# Redesigning a nanobody against a bacterial DinB family protein

The target was a bacterial DinB family protein: DKWSIHQILIHVTDSEILSTHRLRKVLAEEEPLLLSFNQEAWVDHLGYERLDREQHMLLFQMLRASMLPLLENLTSAQLDRVGQYPDGARFTFKELLEYRVQHVRDHLAQIARVKQAFREDKV

The starting binder was this nanobody, numbered sequentially along its chain: QVQLQESGGGLVQPGGSLRLSCAASGDKPVFIEKGWYRQSPGKQRELVATIGLDGDINHVYSVKGRFTISRENAKNAWYLQMNSLKPEDTGVYYCHARPIGGEESWGQGTQVTVSS

In silico complex, binder last:
């Protein structure tokens, strides 16, 4: 039930790929259909344990950097642009961006918990 | 304040199915995570499944392949489809939601009992 730190880092990068795609679609297209994400399937079937952690961390950084110019001059109208998921859920660009920030924070907290549990087992 | 209300619990035989529903009402913020937890007698509340704002789904290992979380944002509702139920699935099931910047919310719980 619990992911390793390696798996968490790969997942955060894969989630960033999807988030970058969604945010760009919302800015560029009228009410676009956004991709759903099944994180369990990606972790279970993409061979995460064989993927290069440092390569993925670099990819994460580059994806974040690529978004900066798009974020620096957002108007109120752009923040209010909406995307739609297949299940009918609708969210603004602002909401999608805020979620992306919180998602990374949640996984950083998850990493801290895994590190603490490891230290307690060694005591 | 948001209120969460579960429904759909009950008594079912092993191998049976139930569908739990959670309805949100009141002042509904944007939720970054919606979920289901359960509490078996004498045990702590444990995670069953979550769905994030972006559709990111997670199920605890013991229910993978048997339970499916889903949502219906137009109705401010989310669901847990429970198939192939086992006696160890017995417990009180709580819906849960976490907003962007705010306190998480819990339903009052619905009893699920799996027995002959």
């Amino acid at each position: 039930d619990k992911w390793s730190i390696h798996q968490i880092l790969i997942h955060v990068t894969d989630s960033e790929i999807l988030s970058t795609h969604r945010l760009r679609k919302v800015l560029a297209e009228e009410e676009p259909l956004l991709l759903s994400f099944n994180q369990e399937a990606w972790v279970d079937h993409l061979g995460y344990e064989r993927l290069d952690r440092e390569q993925h961390m670099l990819l994460f950084q580059m994806l974040r950097a690529s978004m900066l110019p798009l974020l620096e001059n957002l108007t109120s109208a752009q923040l209010d642009r909406v995307g739609q998921y297949p299940d009918g859920a609708r969210f603004t660009f602002k909401e999608l961006l805020e979620y992306r920030v919180q998602h990374v924070r949640d996984h950083l907290a998850q990493i801290a918990r895994v590190k603490q549990a490891f230290r307690e087992d060694k005591v | 304040q948001v209120q969460l209300q579960e429904s759909g619990g009950g008594l079912v035989q092993p191998g049976g199915s139930l569908r739990l529903s959670c309805a949100a009402s009141g002042d509904k913020p944007v939720f970054i995570e919606k979920g289901w937890y359960r509490q078996s007698p004498g045990k702590q509340r444990e995670l069953v499944a979550t769905i994030g704002l972006d559709g990111d789904i997670n199920h605890v290992y013991s229910v993978k392949g048997r339970f499916t979380i889903s949502r219906e944002n137009a109705k401010n509702a989310w669901y847990l489809q429970m198939n192939s139920l086992k006696p160890e699935d017995t417990g009180v099931y709580y819906c849960h939601a976490r907003p962007i910047g705010g306190e998480e919310s819990w339903g009052q719980g619905t009893q699920v009992t799996v027995s002959s």

Nothing here was measured; every structure and outcome was a computed prediction.

## Arg98 to Ser

Replacing the binder's Arg98 with Ser was predicted to impair binding. This CDR3 arginine had formed a salt bridge with target Asp106, which a short, neutral serine cannot supply. That loss was the likely cause, though the variant could not be placed reliably on the target.

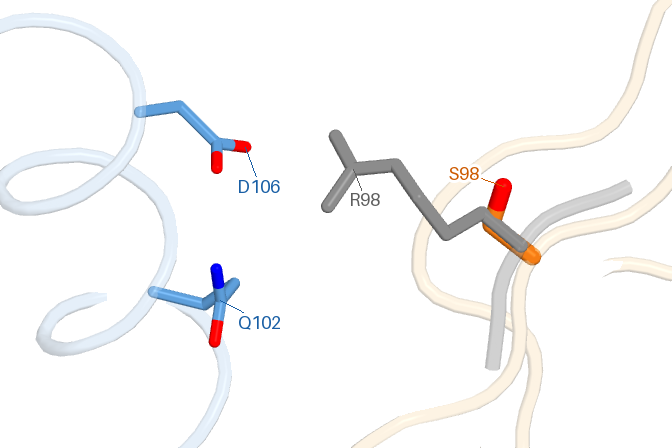
Arg98 to Ser, with the old side chain in gray, the new one in orange, and target Gln102 and Asp106 in blue. Only one of the repeated predictions is pictured each time, with dashes for its possible hydrogen bonds; the text goes by what most predictions agree on, which may be fewer bonds.

## Asp56 to Ser

Asp56 to Ser, in CDR2, scored above the starting nanobody and became the working design. Both side chains rested against target Phe37 and Gln39, while binder Asp54 gained contact with target Tyr85. Perhaps the smaller, uncharged residue let the loop settle more comfortably.

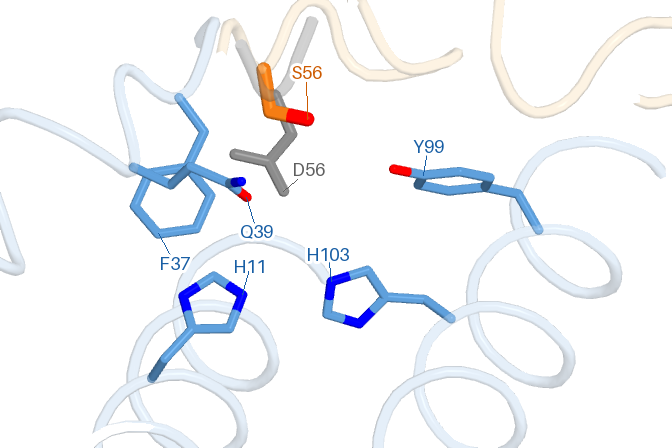
Asp56 to Ser, with target Phe37, Gln39 and Tyr99.

## Leu53 to Ile

Leu53 to Ile, also in CDR2, underperformed in silico. Like leucine, isoleucine lay against the rings of target Phe91 and Tyr99. Elsewhere, binder Ile100 reached target Glu95 and binder Asn58 left target Glu40. Branching nearer the backbone may have fitted less well, but the contacts offered no clear explanation.

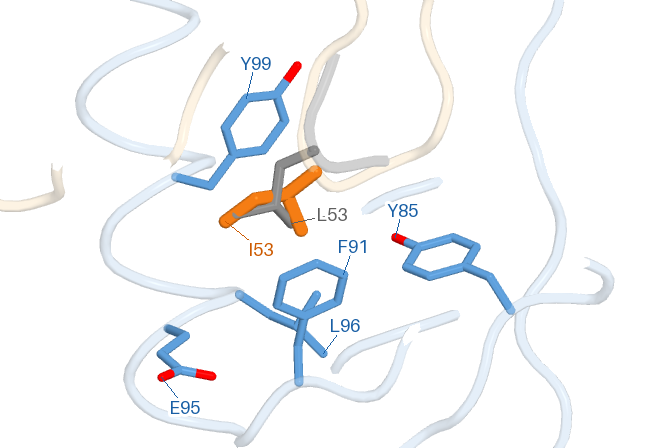
Leu53 to Ile, with target Phe91, Leu96 and Tyr99.

## Leu53 to Ala

The Leu53 to Ala variant was expected to be a weaker binder than the working design. Alanine still met target Phe91 and Tyr99, but a lone methyl group presumably covered less of their hydrophobic surface. Leucine stayed.

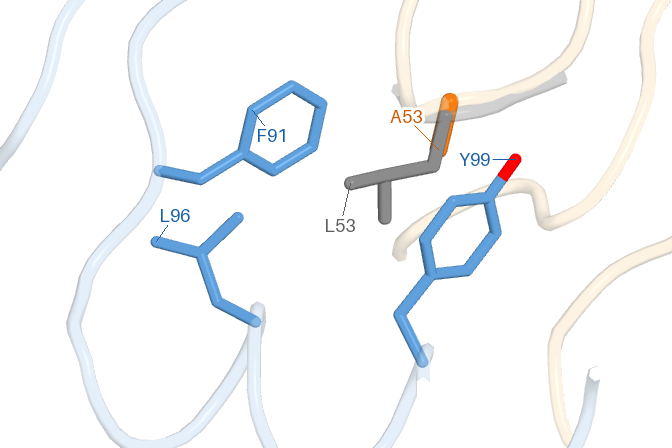
Leu53 to Ala, beside target Phe91, Leu96 and Tyr99.

## Val30 to Lys, Ile32 to Ser and Ile100 to Ala

Together, Val30 to Lys, Ile32 to Ser and Ile100 to Ala were predicted to diminish binding greatly. In CDR1, Val30 had touched target Phe91 and Glu95, and Ile32 target Tyr99 and Gln102; in CDR3, Ile100 had touched target Glu98. No trustworthy arrangement emerged for the variant. Stripping away so much hydrophobic packing probably hurt, though no single replacement could be blamed.

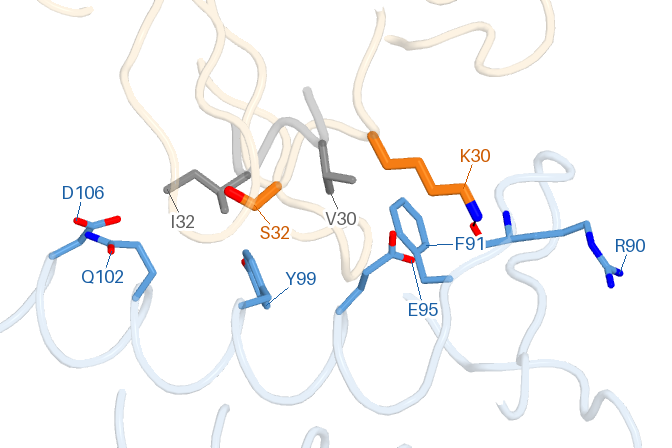
Val30 to Lys and Ile32 to Ser, with target Phe91, Glu95, Tyr99 and Gln102.

## Gly52 to Asp, Ser56 to Asp and Asn58 to Tyr

A CDR2 variant combining Gly52 to Asp, Ser56 to Asp and Asn58 to Tyr scored about level with the working design and was not adopted. Asp52 hydrogen-bonded to target Tyr99, which glycine had only grazed. Asp56 paired with target Arg22 and bonded to the backbone of target Phe37, and Tyr58 bonded to target Asp1. However, binder Asp54 lost its hydrogen bond to target Tyr99. That loss, and the cost of pulling charges out of water, may have cancelled the gains.

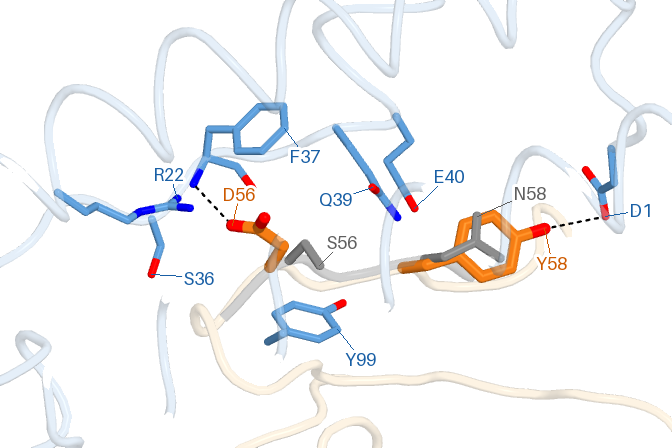
Ser56 to Asp and Asn58 to Tyr, with target Asp1, Arg22, Phe37 and Glu40.

## Leu53 to Met, Ser56 to Arg and Arg98 to Gln

Leu53 to Met, Ser56 to Arg and Arg98 to Gln jointly scored below the working design. Met53 added target Glu95 and Leu96 to leucine's contacts, and Arg56 hydrogen-bonded to target Gln39 but left Phe37. Gln98 gave up the salt bridge to target Asp106, and framework Lys64 lost its own to target Asp44. The missing charge pairs may have outweighed the new contacts.

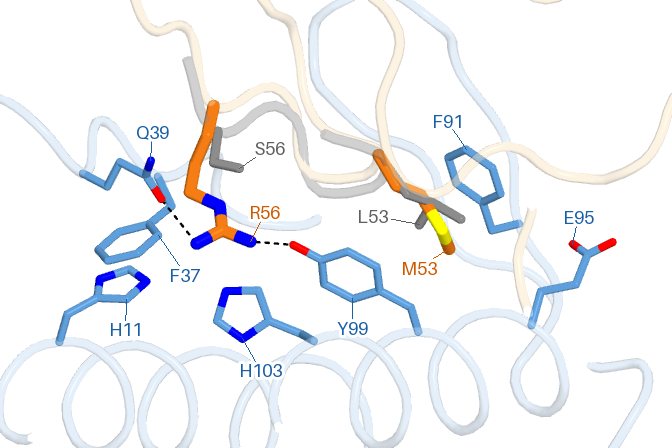
Leu53 to Met and Ser56 to Arg, with target Gln39, Phe91, Glu95 and Tyr99.

## Ile32 to Leu, Asp54 to Phe and Arg98 to Ile

With Ile32 to Leu, Asp54 to Phe and Arg98 to Ile, the nanobody underperformed badly in silico, and its position on the target was uncertain. In CDR2, Asp54 had formed a salt bridge with target Arg22 and a hydrogen bond with target Tyr99, while Arg98 had paired with target Asp106. Hydrophobic side chains can do none of this, which plausibly explained the drop.

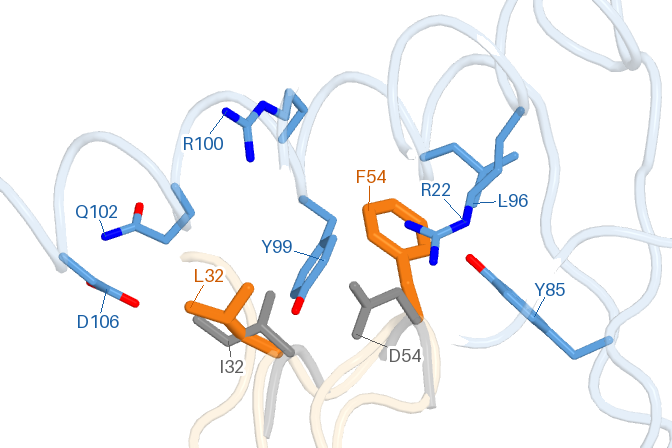
Asp54 to Phe and Ile32 to Leu, laid onto the earlier design's pose, with target Arg22, Tyr85, Tyr99 and Gln102.

## Leu53 to Met

On its own, Leu53 to Met was predicted to improve binding, and it joined Ser56 in the working design. Methionine kept target Phe91 and Tyr99 and extended to Glu95 and Leu96; its long, flexible chain apparently filled this patch better than leucine, isoleucine or alanine. Binder Ile100 also reached target Tyr99, the backbone of binder Gly101 bonded to target Gln102, and binder Lys64 paired with target Glu40. The earlier methionine variant had therefore probably suffered from its companion replacements.

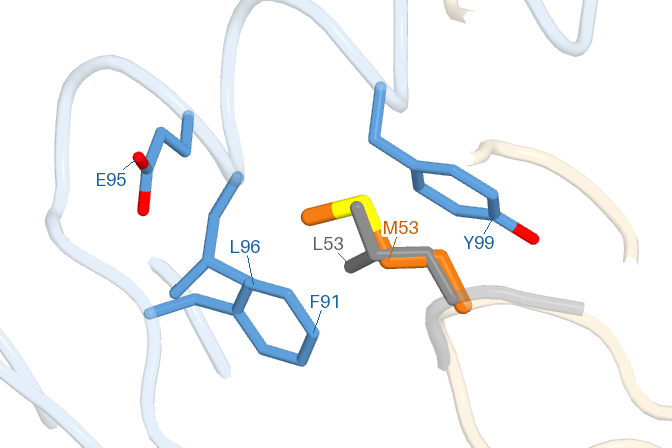
Leu53 to Met, among target Phe91, Glu95, Leu96 and Tyr99.

## Val30 to Lys, Asp54 to Gln and Ile57 to His

Val30 to Lys, Asp54 to Gln and Ile57 to His were expected to give a far weaker binder. Yet Lys30 formed a salt bridge with target Glu95, and Gln54 hydrogen-bonded to target Ser15, Arg22 and Tyr99. His57, in CDR2, only brushed the target, as isoleucine had. Losing the charge pair between binder Asp54 and target Arg22 was one possible cause, though this variant did not isolate it.

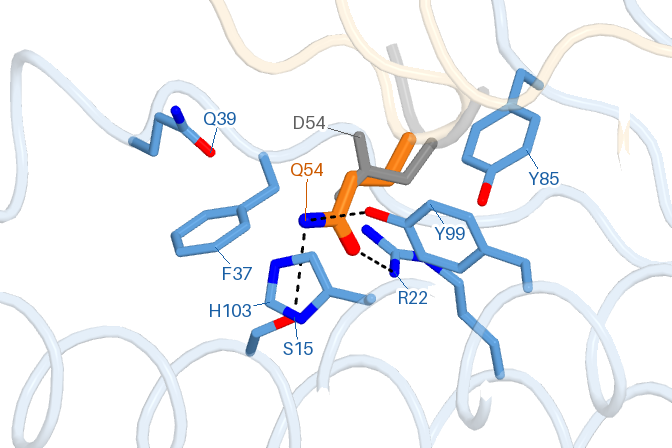
Asp54 to Gln, with target Ser15, Arg22, Phe37 and Tyr99.

## Ile32 to Phe, Gly52 to Glu and Gly55 to Ala

Ile32 to Phe, Gly52 to Glu and Gly55 to Ala together outperformed the working design in silico, and all were carried forward. The broader Phe32 kept target Tyr99 and Gln102 and added His103. Where glycine had made no lasting contact, Glu52 hydrogen-bonded to target Gln39 and Tyr99. Ala55 only skimmed the surface, but neighbouring Ser56 gained bonds to the target backbone at Phe37 and Gln39. Aromatic packing, polar anchoring and a stiffer loop could each have contributed.

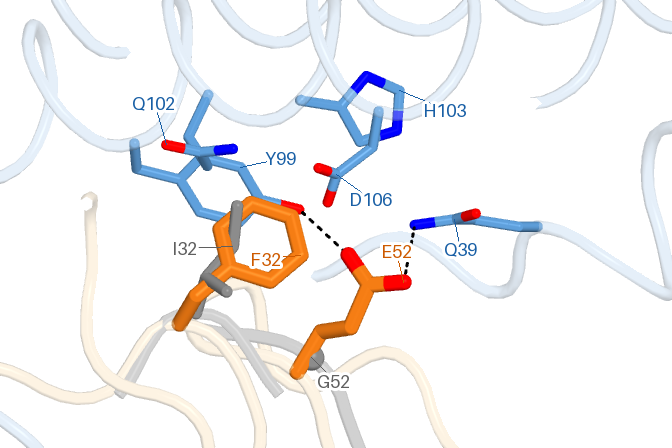
Ile32 to Phe and Gly52 to Glu, with target Gln39, Tyr99, Gln102 and His103.

## Asp54 to Leu

Asp54 to Leu was predicted to impair binding severely. Leucine, similar in shape to aspartate, sat against target Arg22, Tyr85 and Tyr99, but the salt bridge to Arg22 and the hydrogen bond to Tyr99 vanished. Binder Glu52 and Ser56 also lost their bonds to target Gln39. This single replacement suggested that the carboxylate anchored the loop.

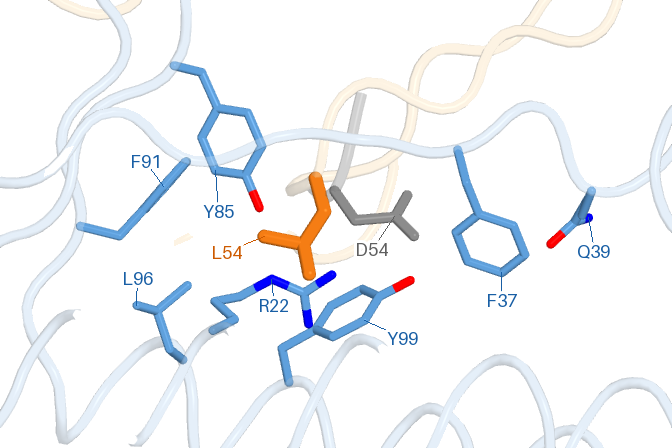
Asp54 to Leu, with target Arg22, Tyr85 and Tyr99.

## Met53 to Asn

The Met53 to Asn variant scored below the working design. Asparagine retained target Phe91 and Tyr99 but fell short of Glu95 and Leu96. A shorter, polar side chain seemed poorly matched to this largely hydrophobic patch.

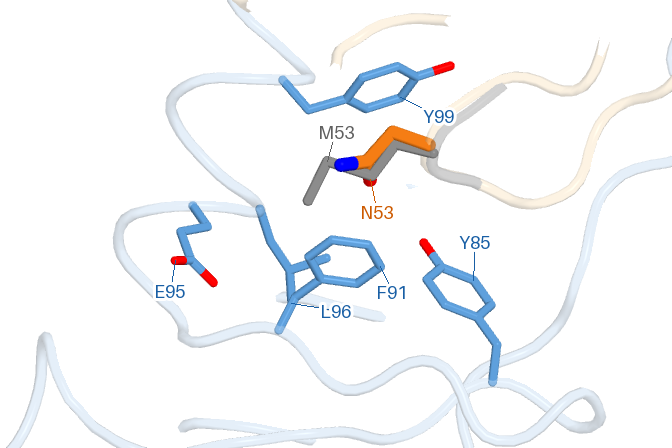
Met53 to Asn, with target Phe91, Glu95, Leu96 and Tyr99.

## Arg98 to Asn

Arg98 to Asn was predicted to diminish binding. Asparagine found no stable partner in place of the salt bridge to target Asp106, and binder Glu52 lost its bond to target Gln39. As with serine, the likely shortcomings were reach and charge.

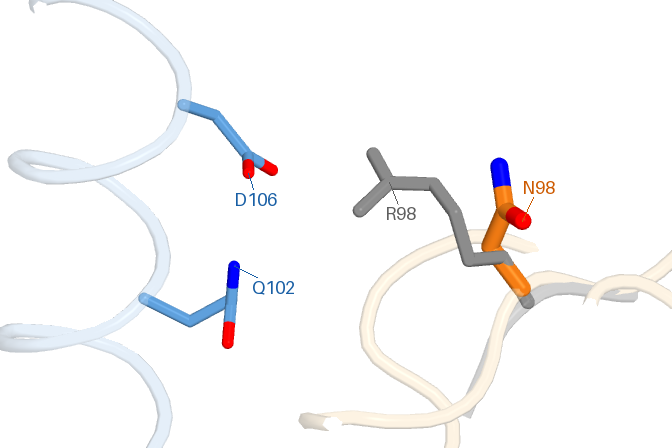
Arg98 to Asn, with target Gln102 and Asp106.

## Ile100 to Thr

Ile100 to Thr underperformed in silico. The smaller, more polar threonine stayed against target Glu98 but let go of Tyr99, and binder Glu52 and Ser56 lost their bonds to target Gln39. Reduced hydrophobic cover of the tyrosine may have been part of the cost.

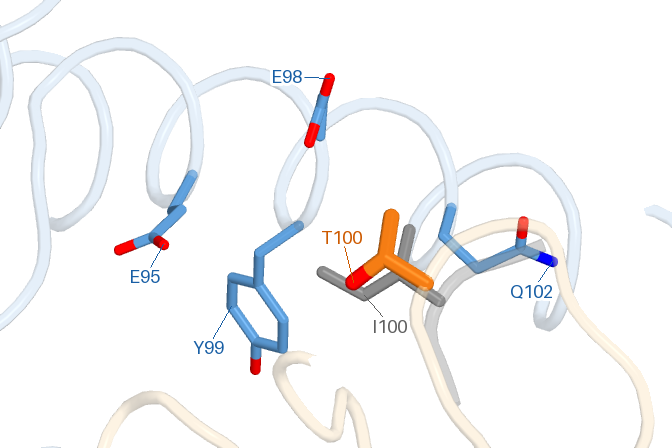
Ile100 to Thr, beside target Glu98 and Tyr99.

## Ile100 to Tyr

Ile100 to Tyr was expected to make a weaker binder. The ring kept target Glu98 but traded Tyr99 for Gln102. Binder Phe32 lost target His103, and the CDR2 bonds to target Gln39 again disappeared, suggesting that the extra bulk disturbed the surrounding fit.

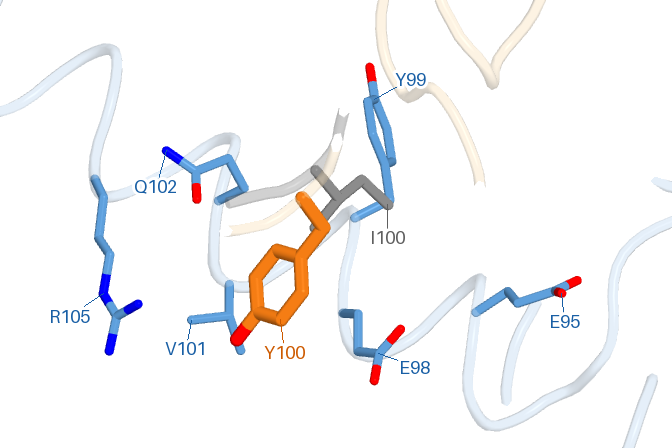
Ile100 to Tyr, with target Glu98, Tyr99 and Gln102.

## Phe32 to Asp, Asp54 to Glu and Ser56 to Leu

Combining Phe32 to Asp, Asp54 to Glu and Ser56 to Leu gave a variant that scored far below the working design. The nanobody shifted on the target. Asp32 left target Tyr99, Gln102 and His103 for a bond to Gln39. Glu54 still paired with target Arg22 but lost Tyr85 and Tyr99, and Leu56 touched target Asn38 without serine's backbone bonds. Keeping the salt bridge was apparently not enough amid these changes.

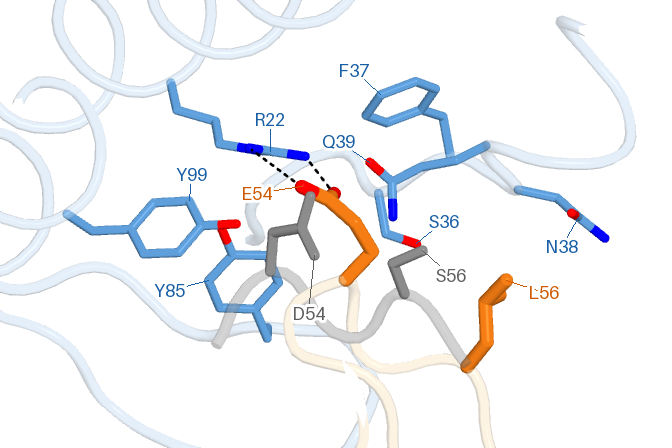
Asp54 to Glu and Ser56 to Leu, with target Arg22, Phe37, Asn38 and Gln39.

## Ile51 to Leu, Ala55 to Gly and Ile100 to Phe

Ile51 to Leu, Ala55 to Gly and Ile100 to Phe were together predicted to impair binding. In CDR2, Leu51 lost a faint contact with target Asp87, and Gly55 grazed only target Phe37. Phe100 kept target Glu98 and Tyr99 and added Gln102, yet binder Glu52 and Ser56 lost their bonds to target Gln39. Either a looser CDR2 or the larger ring could have been responsible.

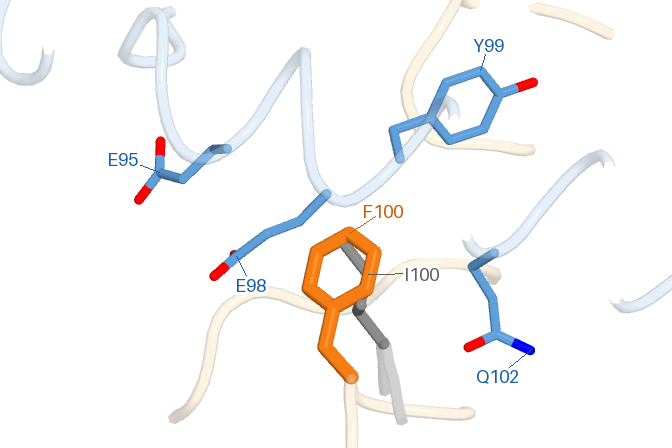
Ile100 to Phe, with target Glu98, Tyr99 and Gln102.

## The resulting design

The best design carried Ile32 to Phe, Gly52 to Glu, Leu53 to Met, Gly55 to Ala and Asp56 to Ser. It scored far above the starting nanobody, with a confidently predicted interface.

Its sequence was: QVQLQESGGGLVQPGGSLRLSCAASGDKPVFFEKGWYRQSPGKQRELVATIEMDASINHVYSVKGRFTISRENAKNAWYLQMNSLKPEDTGVYYCHARPIGGEESWGQGTQVTVSS

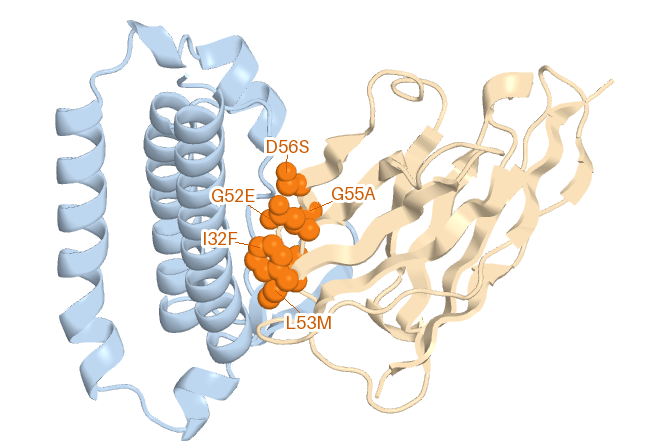
The final complex, with the target in pale blue, the binder in pale orange, and side chains that differ from the start as orange spheres.

## What the predictions favored

The predictions favored a binder that surrounded target Tyr99 with packing and hydrogen bonds, flanked by charge pairs. Single replacements supported aspartate at binder position 54, facing target Arg22 and Tyr99, and arginine at binder position 98, facing target Asp106. They also supported a long, flexible hydrophobic residue at 53, a small, neutral serine at 56, and a mid-sized hydrophobic residue at 100.

The binder's aromatic Phe32, hydrogen-bonding Glu52 and small Ala55 were favored as a group. Its Val30 touched target Glu95, and framework Arg71 and Asn73 met the target around Asp87 and Ala89, but these were never tested individually.

The changes to avoid in the binder were removing the charge at 54 or 98, putting a short, polar or beta-branched residue at 53, and making 100 smaller and polar or large and aromatic. New contacts elsewhere did not make up for losing the salt bridge to target Arg22 or Asp106.